# Substitutions in a minibinder against a Colletotrichum cyanovirin-N domain-containing protein

The starting design was a 63-residue, three-helix minibinder that lay against its target mainly through helices 1 and 3. The target was a cyanovirin-N domain-containing protein from Colletotrichum, possibly a single domain of it.

Target sequence: MQFSTTILAAAAASLTSPLTPPSPSPVPSSTVLTNAAVEAVESFNVSANGTFSINNAHDNRLLASYHNFSKTCTNIHGDLIDTIVWACCSNMNGGWSQNRFRLGQCLENRRGKLVARRDGRFWRTCQDCGFKDPDRVTMYSCRCWPRPTAGVEPKLVDTELDLDTFMGNERGELVCLGVKERHRYEECQP

Starting design: SELRRMLKHLGRQYGIDLDGMSEAEMLAKVVDYLAKRAKDDDVKEDEKDLIYILIYLYEKEQQ

Here is the predicted structure of the unmutated complex.
């Protein structure tokens, strides 16, 4: 077998010299919510003395924009190859827009656990991703690598995350932690 | 193999042409790509972790 130790030695030298156990990262308190979503909730709480109906209408629209996309989107499914979610979303004007959202913009693999995070690029260290449970249509699952530790055999870990807790629909456009795709939305049938 | 699946996945995600390559050739090409990206401060620890995992899986297959 002529496969060279040289390839491994070059990559290993790059890895072994700078390799220290990765510092433990704190779990961010805002992994599910953005600053905008936190502000919307706080606005809702501040108006507790006011008429609940007026603040509820405004707050519900903001909350719908940041989570619960399944309430106004249909045909939610994944792409087997490219960590993408597809959904047909109501534009709130009687029309429906076909969405295609790259989840790497708002998902991170944190030590083998999927979490919501801007530009998390989870697809680097996760595989076999998709919507695998028809009874939980917004539950996204992957097999992900935890951060490797010297002397410990790395193994893939099953993980899942409910996209409804942090993905919303803003007038027919999926939004995830304040991120929207910049493309032309075609009409779709719900 | 798990290594082959991971190499093909990374090739698709990074846009690396791996067609017609042996597993060893795919490994070399993917690791070289990741090593170049790991020098970029904007591309934190993931590329280093991936190189470690890929080499581990390759060495495990040689047993």
């Amino acid at each position: 077998m002529q496969f060279s130790t040289t390839i491994l030695a070059a990559a290993a030298a790059s890895l072994t010299s700078p390799l220290t156990p990765p510092s433990p990262s704190p779990v961010p308190s805002s992994t599910v919510l953005t600053n905008a979503a936190v502000e919307a909730v706080e606005s809702f709480n501040v108006s507790a003395n006011g008429t609940f109906s007026i603040n509820n209408a405004h707050d519900n629209r903001l909350l719908a924009s940041y989570h619960n996309f399944s309430k106004t989107c249909t045909n939610i499914h994944g792409d087997l190859i490219d960590t993408i979610v597809w959904a047909c979303c109501s534009n709130m004007n009687g029309g429906w827009s076909q969405n295609r959202f790259r989840l790497g913009q708002c998902l991170e693999n944190r030590r083998g656990k999927l979490v919501a995070r801007r530009d998390g690029r989870f697809w680097r260290t996760c595989q076999d991703c998709g919507f695998k449970d028809p009874d939980r249509v917004t539950m996204y699952s992957c097999r992900c690598w935890p951060r490797p530790t010297a002397g410990v055999e790395p193994k893939l870990v099953d993980t899942e995350l409910d996209l409804d807790t942090f993905m919303g629909n803003e007038r027919g456009e999926l939004v995830c932690l304040g991120v929207k795709e910049r493309h032309r939305y075609e009409e779709c049938q719900p | 193999s798990e290594l082959r699946r991971m190499l093909k996945h990374l090739g698709r995600q990074y846009g690396i042409d791996l067609d017609g390559m042996s597993e060893a050739e795919m490994l070399a090409k993917v690791v070289d790509y990741l090593a170049k990206r790991a020098k970029d401060d904007d591309v934190k620890e993931d590329e280093k972790d991936l190189i470690y995992i890929l080499i581990y899986l390759y060495e495990k297959e040689q047993q």

Helix 1 sat beside target W123 and W145. Helix 3 paired acidic side chains with target R124 and R147, and laid hydrophobic ones on target W145, P148 and the target's N-terminal helix. All structures and binding changes here were computed, and none was checked by experiment. Each step altered the template, meaning the best binder up to that point.

1. E45D and L50F changed two helix 3 residues: E45 had rested on target R147, and L50 on target R124 and T125. Predicted binding was greatly reduced, and the template was kept. The variant could not be placed reliably, so contacts could not show which substitution was responsible.

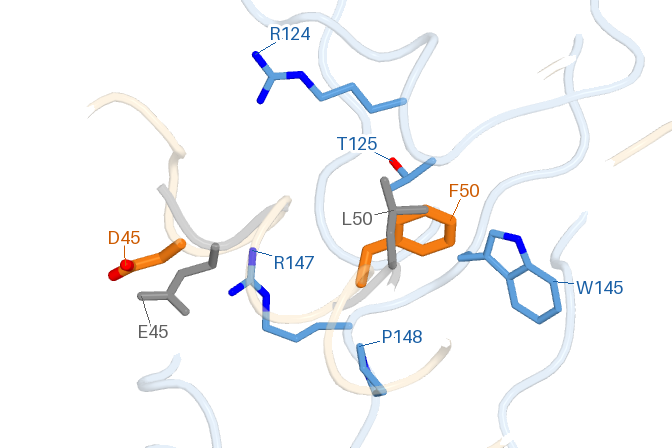
E45D and L50F laid onto the earlier pose near target R124, T125, W145 and R147, with old side chains gray, new ones orange and target residues blue. Dashes in these pictures mark polar contacts in a single prediction; the text goes by what most predictions agree on, which may be fewer bonds.

2. K48D replaced a lysine that grazed target L15, while L50T replaced the leucine against target R124 and T125. The pair underperformed in silico and was dropped. Again no reliable pose emerged. A smaller, more polar threonine may have filled the leucine's space poorly, but its effect was not isolated.

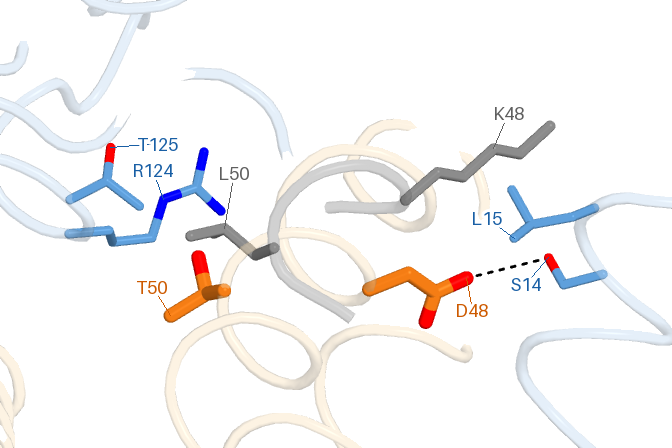
K48D and L50T with target S14, L15, R124 and T125.

3. M6T shortened a helix 1 side chain that lay on target W145. Predicted affinity increased sharply, and the variant became the template. T6 hydrogen-bonded to target Q127, and the binder shifted, gaining a salt bridge from its E2 to target R143 while losing some contact with the target's N-terminal helix. The small polar residue probably let helix 1 settle more favorably.

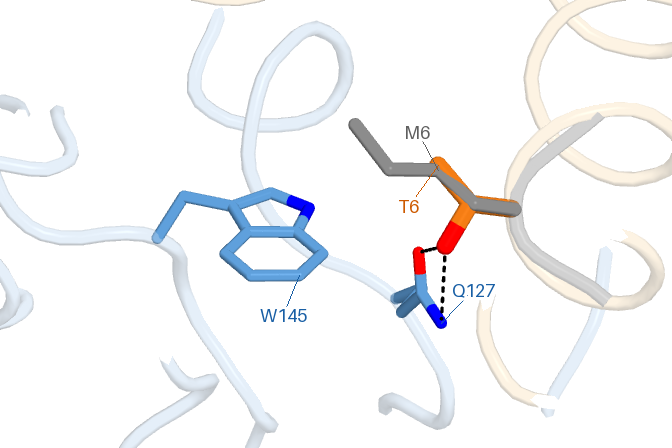
M6T with target Q127 and W145, the old binder laid onto the new pose.

4. Q13H altered a helix 1 glutamine that hydrogen-bonded to the backbone of target I81 and leaned on target W123. The modelled interface deteriorated, so the template stayed. Histidine touched target T83 and W123 but lacked the hydrogen bond, suggesting that its rigid ring was a poor stand-in for a flexible amide.

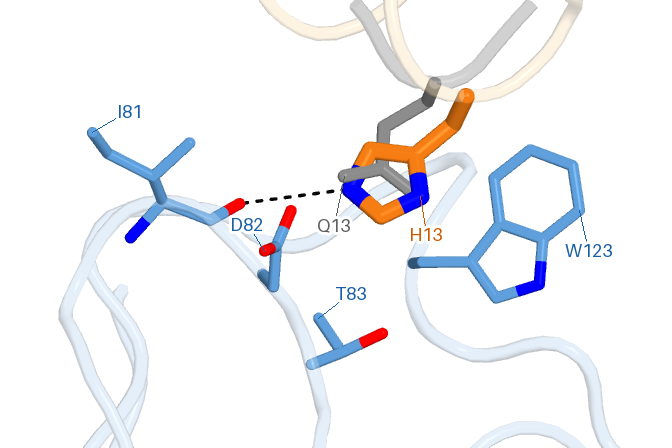
Q13H with target I81, D82, T83 and W123.

5. A28L enlarged a helix 2 residue that by then had no lasting target contact, and L57F enlarged a helix 3 residue on target W145. Together they were predicted to stabilize the complex, and both were carried forward. L28 reached target I7, while F57 spanned target W145, E153 and P154. Either or both may have helped by covering more nonpolar surface.

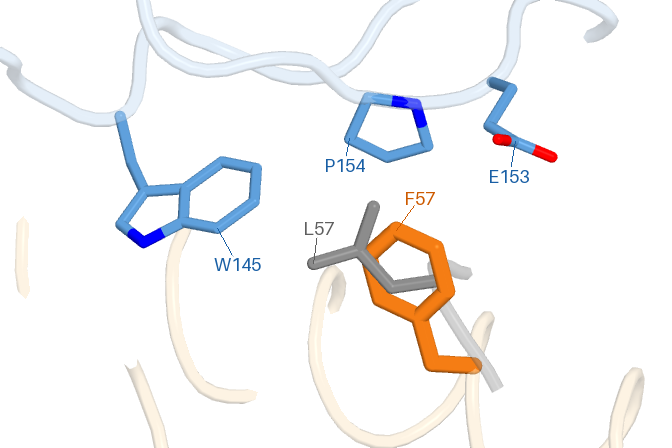
L57F with target W145, E153 and P154, the old binder laid onto the new pose.

6. Q13H was combined with E47I. Q13 had touched target W123, and E47 in helix 3 had formed a salt bridge with target R124. Predicted affinity decreased steeply, and neither was kept. H13 lay against target T83 and W123, whereas I47 made no lasting contact. Losing the charge pair was a plausible cost.

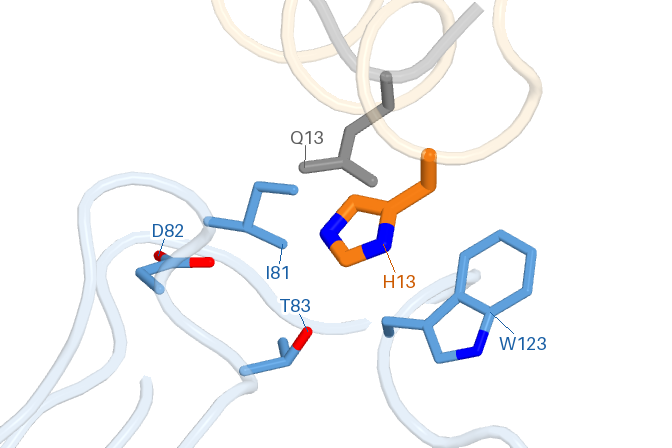
Q13H beside target I81, D82, T83 and W123.

7. Q13H was made alone on the same template, where the glutamine touched target W123. Predicted binding was reduced, and the variant was discarded. Histidine kept that contact, leaving the loss without an evident structural cause. The milder decline than in step 6 implied that E47I had added harm of its own.

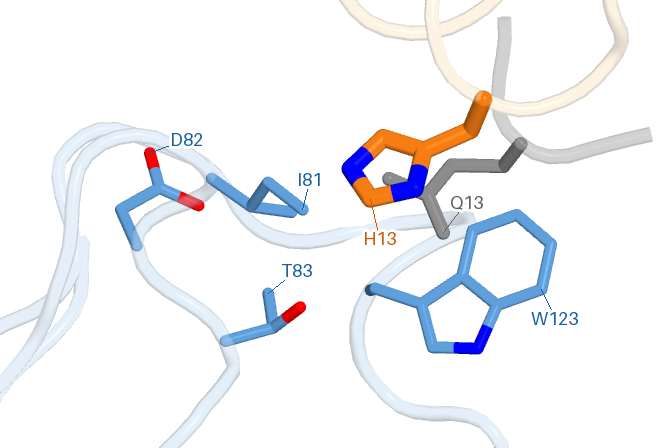
Q13H and target residues I81, D82, T83 and W123.

8. R5S and R37M removed two arginines. R5 in helix 1 had paired with target D128 while close to target R143, and loop residue R37 had sat near target R124. Predicted binding was essentially unchanged, and the template stood. S5 made no lasting contact, and M37 rested on target R124. Relief of repulsion may have offset the lost salt bridge.

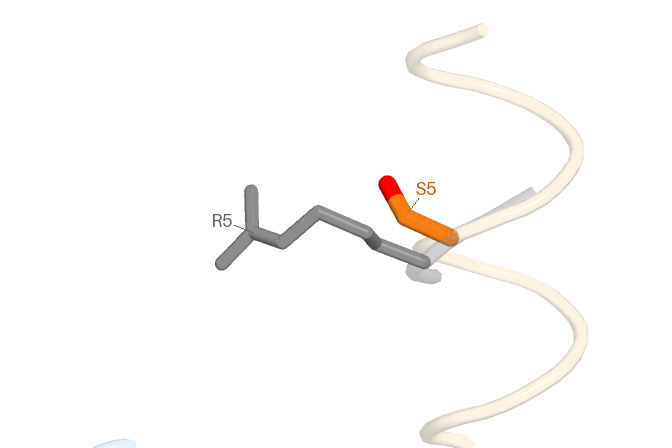
R5S, the old binder laid onto the new pose, with no target residue close enough to draw.

9. D46E lengthened a helix 3 aspartate that hydrogen-bonded to target T125. It was predicted to destabilize the complex and was not adopted. Glutamate left target T125 for target N109 and the backbone of target R111, and several contacts with the target's N-terminal region disappeared. Since charge was preserved, the extra length was the likely problem.

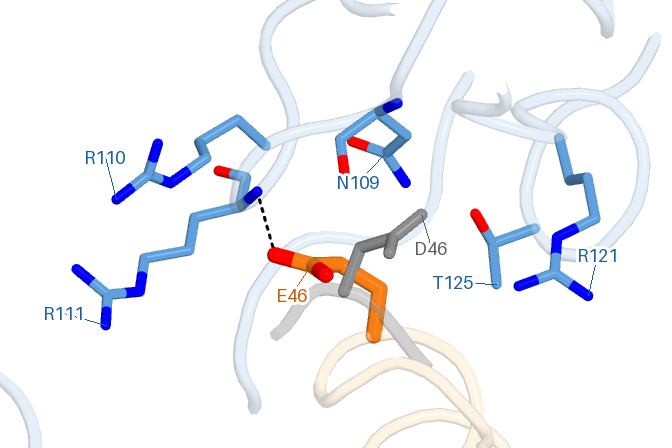
D46E with target N109, R110, R111, R121 and T125.

10. E47I replaced the glutamate paired with target R124, and K48E reversed the charge of a lysine that skimmed target L15, P18 and L19. The variant underperformed badly in silico and was set aside. I47 engaged nothing consistently, E48 only brushed target L15, and helix 1 lost contacts as the binder moved. As in step 6, the missing salt bridge was a likely contributor.

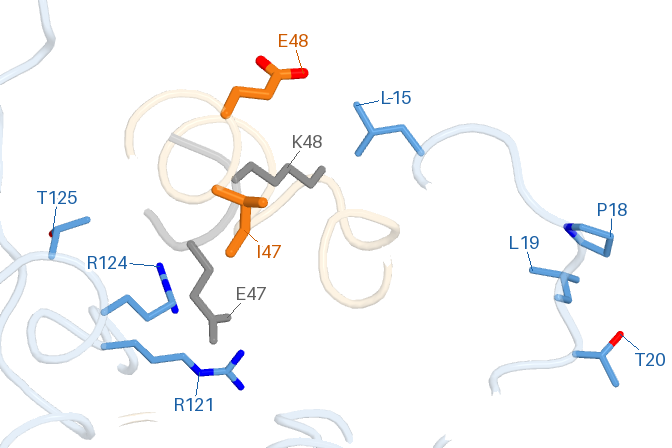
E47I and K48E with target L15, P18, L19, R121 and R124.

11. A35P changed a helix 2 alanine in slight contact with target S14, and E45H changed a glutamate paired with target R147. The modelled interface deteriorated markedly, leaving the template in place. H45 touched target R147 without a salt bridge, and P35 grazed target R124. Helix distortion by proline, the lost charge, or both could have been responsible.

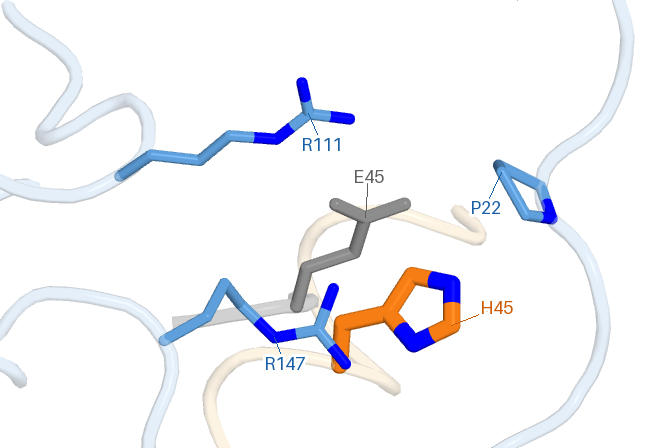
E45H with target P22, R111 and R147.

12. R37D reversed the charge of the loop arginine near target R124. This variant outperformed the template in silico and replaced it. D37 had no lasting partner, but the binder shifted so that its H9 hydrogen-bonded to target Q127 and its Q13 to the backbone of target W123 and C126, while its E2 and R5 lost salt bridges. Neutral methionine had brought no gain in step 8, albeit alongside R5S, so negative charge near this basic patch may have mattered.

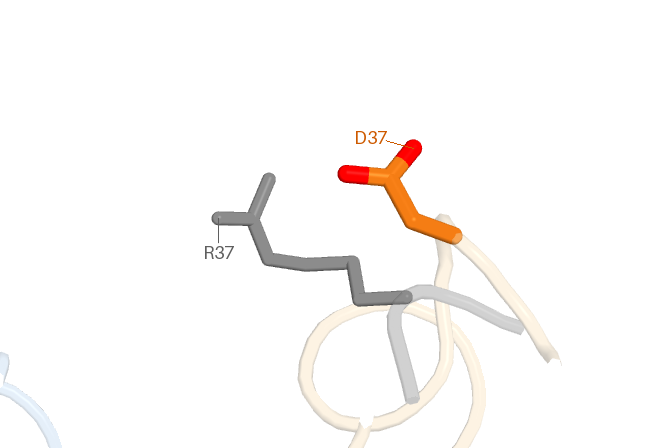
R37D, the old binder laid onto the new pose, with no target residue near enough to show.

13. K44Q altered a loop lysine lying on target G120 and R121, near target R117, and L50F altered the leucine now against target T125 and W145. Predicted affinity decreased greatly, and both were dropped. Q44 lost the lysine's contacts, while F50 kept the leucine's partners in a shifted pose that cost helix 1 hydrogen bonds. The bulkier ring may have displaced the binder.

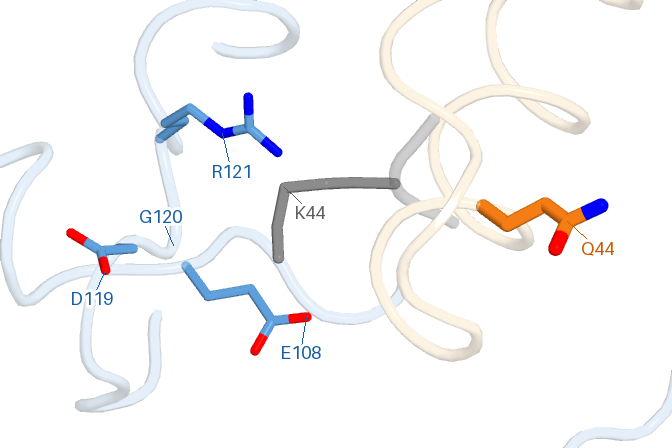
K44Q with target E108, D119, G120 and R121.

14. Q13H replaced the glutamine now bonded to the backbone of target W123 and C126, and E59N changed a helix 3 residue with no regular partner. Predicted binding was much reduced, so the template was retained. H13 bonded to the backbone of target I81 instead, binder H9 and Y14 lost hydrogen bonds, and N59 remained unengaged. Steps 4 and 7 made histidine the likelier cause.

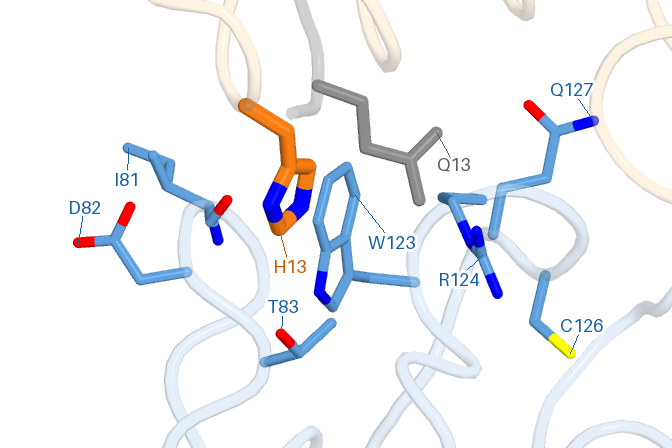
Q13H with target I81, T83, W123, R124, C126 and Q127.

15. D46I replaced the aspartate that touched target N109 and hydrogen-bonded to target T125, while F57L reverted the ring on target W145 and P154. The pair was predicted to destabilize the complex severely and was rejected. I46 lay on target R124, and L57 kept only target W145. Both the lost hydrogen bond and the reduced packing could have contributed.

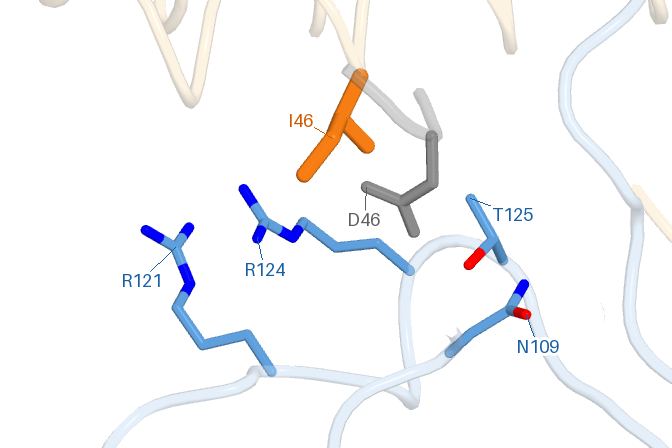
D46I with target N109, R121, R124 and T125.

16. K36E reversed the charge of a loop lysine without a lasting target contact. Predicted affinity stayed about level, and the template was kept. E36 found no partner either, suggesting that the benefit in step 12 depended on position more than on net charge.

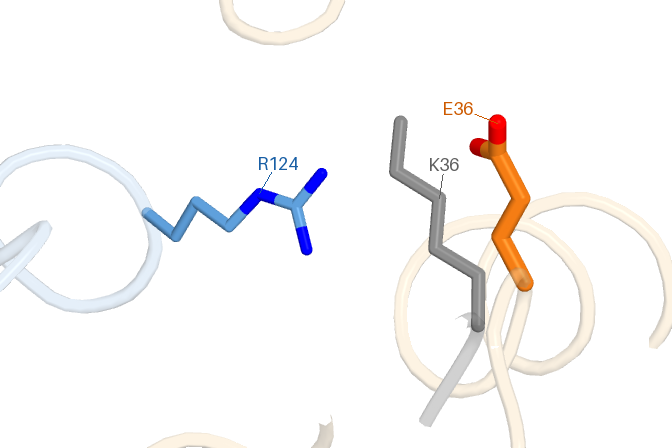
K36E with target R124.

17. D46S and D49E changed two helix 3 aspartates, the first hydrogen-bonded to target T125 and the second paired with target R147. The variant underperformed in silico and was not carried forward. Both new residues kept the old interactions, so local contacts did not explain the result, although the binder shifted and its L27 left target I7.

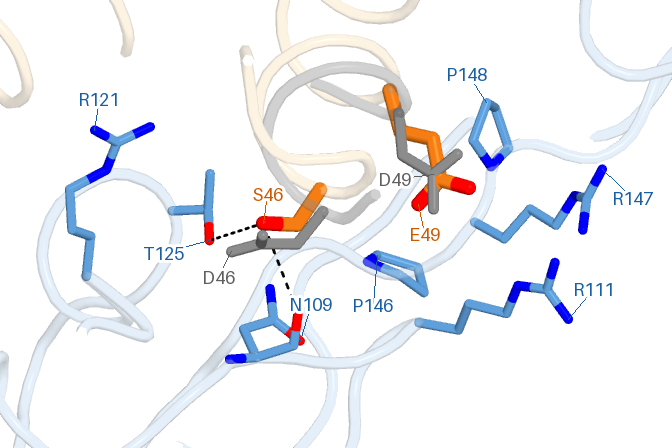
D46S and D49E with target N109, T125, R147 and P148.

18. L50F and I51W enlarged neighbors in helix 3, with L50 on target T125 and W145 and I51 on target L15. The modelled interface deteriorated substantially, and the template stood. F50 kept its partners, W51 moved to target A11, and binder H9 and Q13 lost hydrogen bonds. The rings were probably too large for the existing fit, though neither was tested alone.

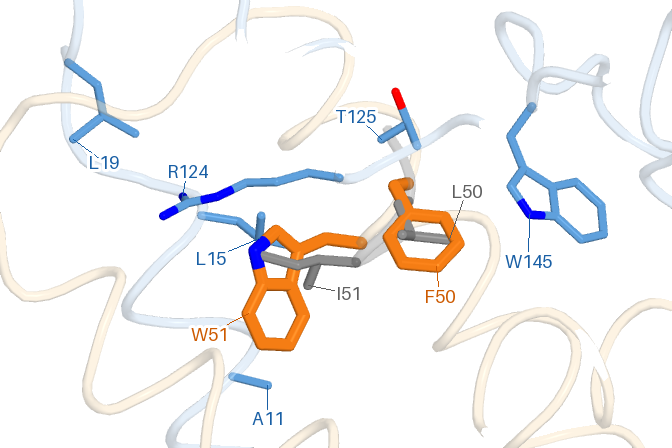
L50F and I51W with target A11, L15, T125 and W145.

The best design was the template from step 12, carrying M6T, A28L, R37D and L57F. Its predicted binding was greatly improved over the start, and its interface was modelled with confidence.

Final design: SELRRTLKHLGRQYGIDLDGMSEAEMLLKVVDYLAKDAKDDDVKEDEKDLIYILIYFYEKEQQ

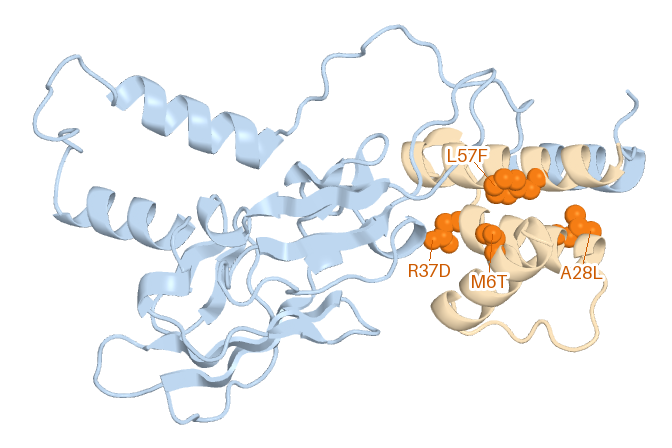
The whole final complex, with the target pale blue, the binder pale orange and side chains that differ from the start as orange spheres.

Overall, the predictions favored an acidic start to helix 3: binder E47 paired with target R121 and R124, binder E45 and D49 with target R147, and the short binder D46 hydrogen-bonded to target T125. Hydrophobic residues carried the adjoining surface, with binder L50, I53 and F57 around target W145, and binder L27, L28, I51 and I55 on the target's N-terminal helix. L28 and F57 were supported as a pair. In helix 1, the models preferred a small polar threonine at position 6 and glutamine at 13, which, like binder Y14, bonded to the target backbone. In the binder's loop they favored aspartate at 37.

The predictions argued against histidine at binder position 13, glutamate at 46 and isoleucine in place of the acid at 47. Every variant that replaced binder L50 or E45 also fared worse, though always with a second substitution, so a medium-sized aliphatic residue at 50 and glutamate at 45 remained the safer choices.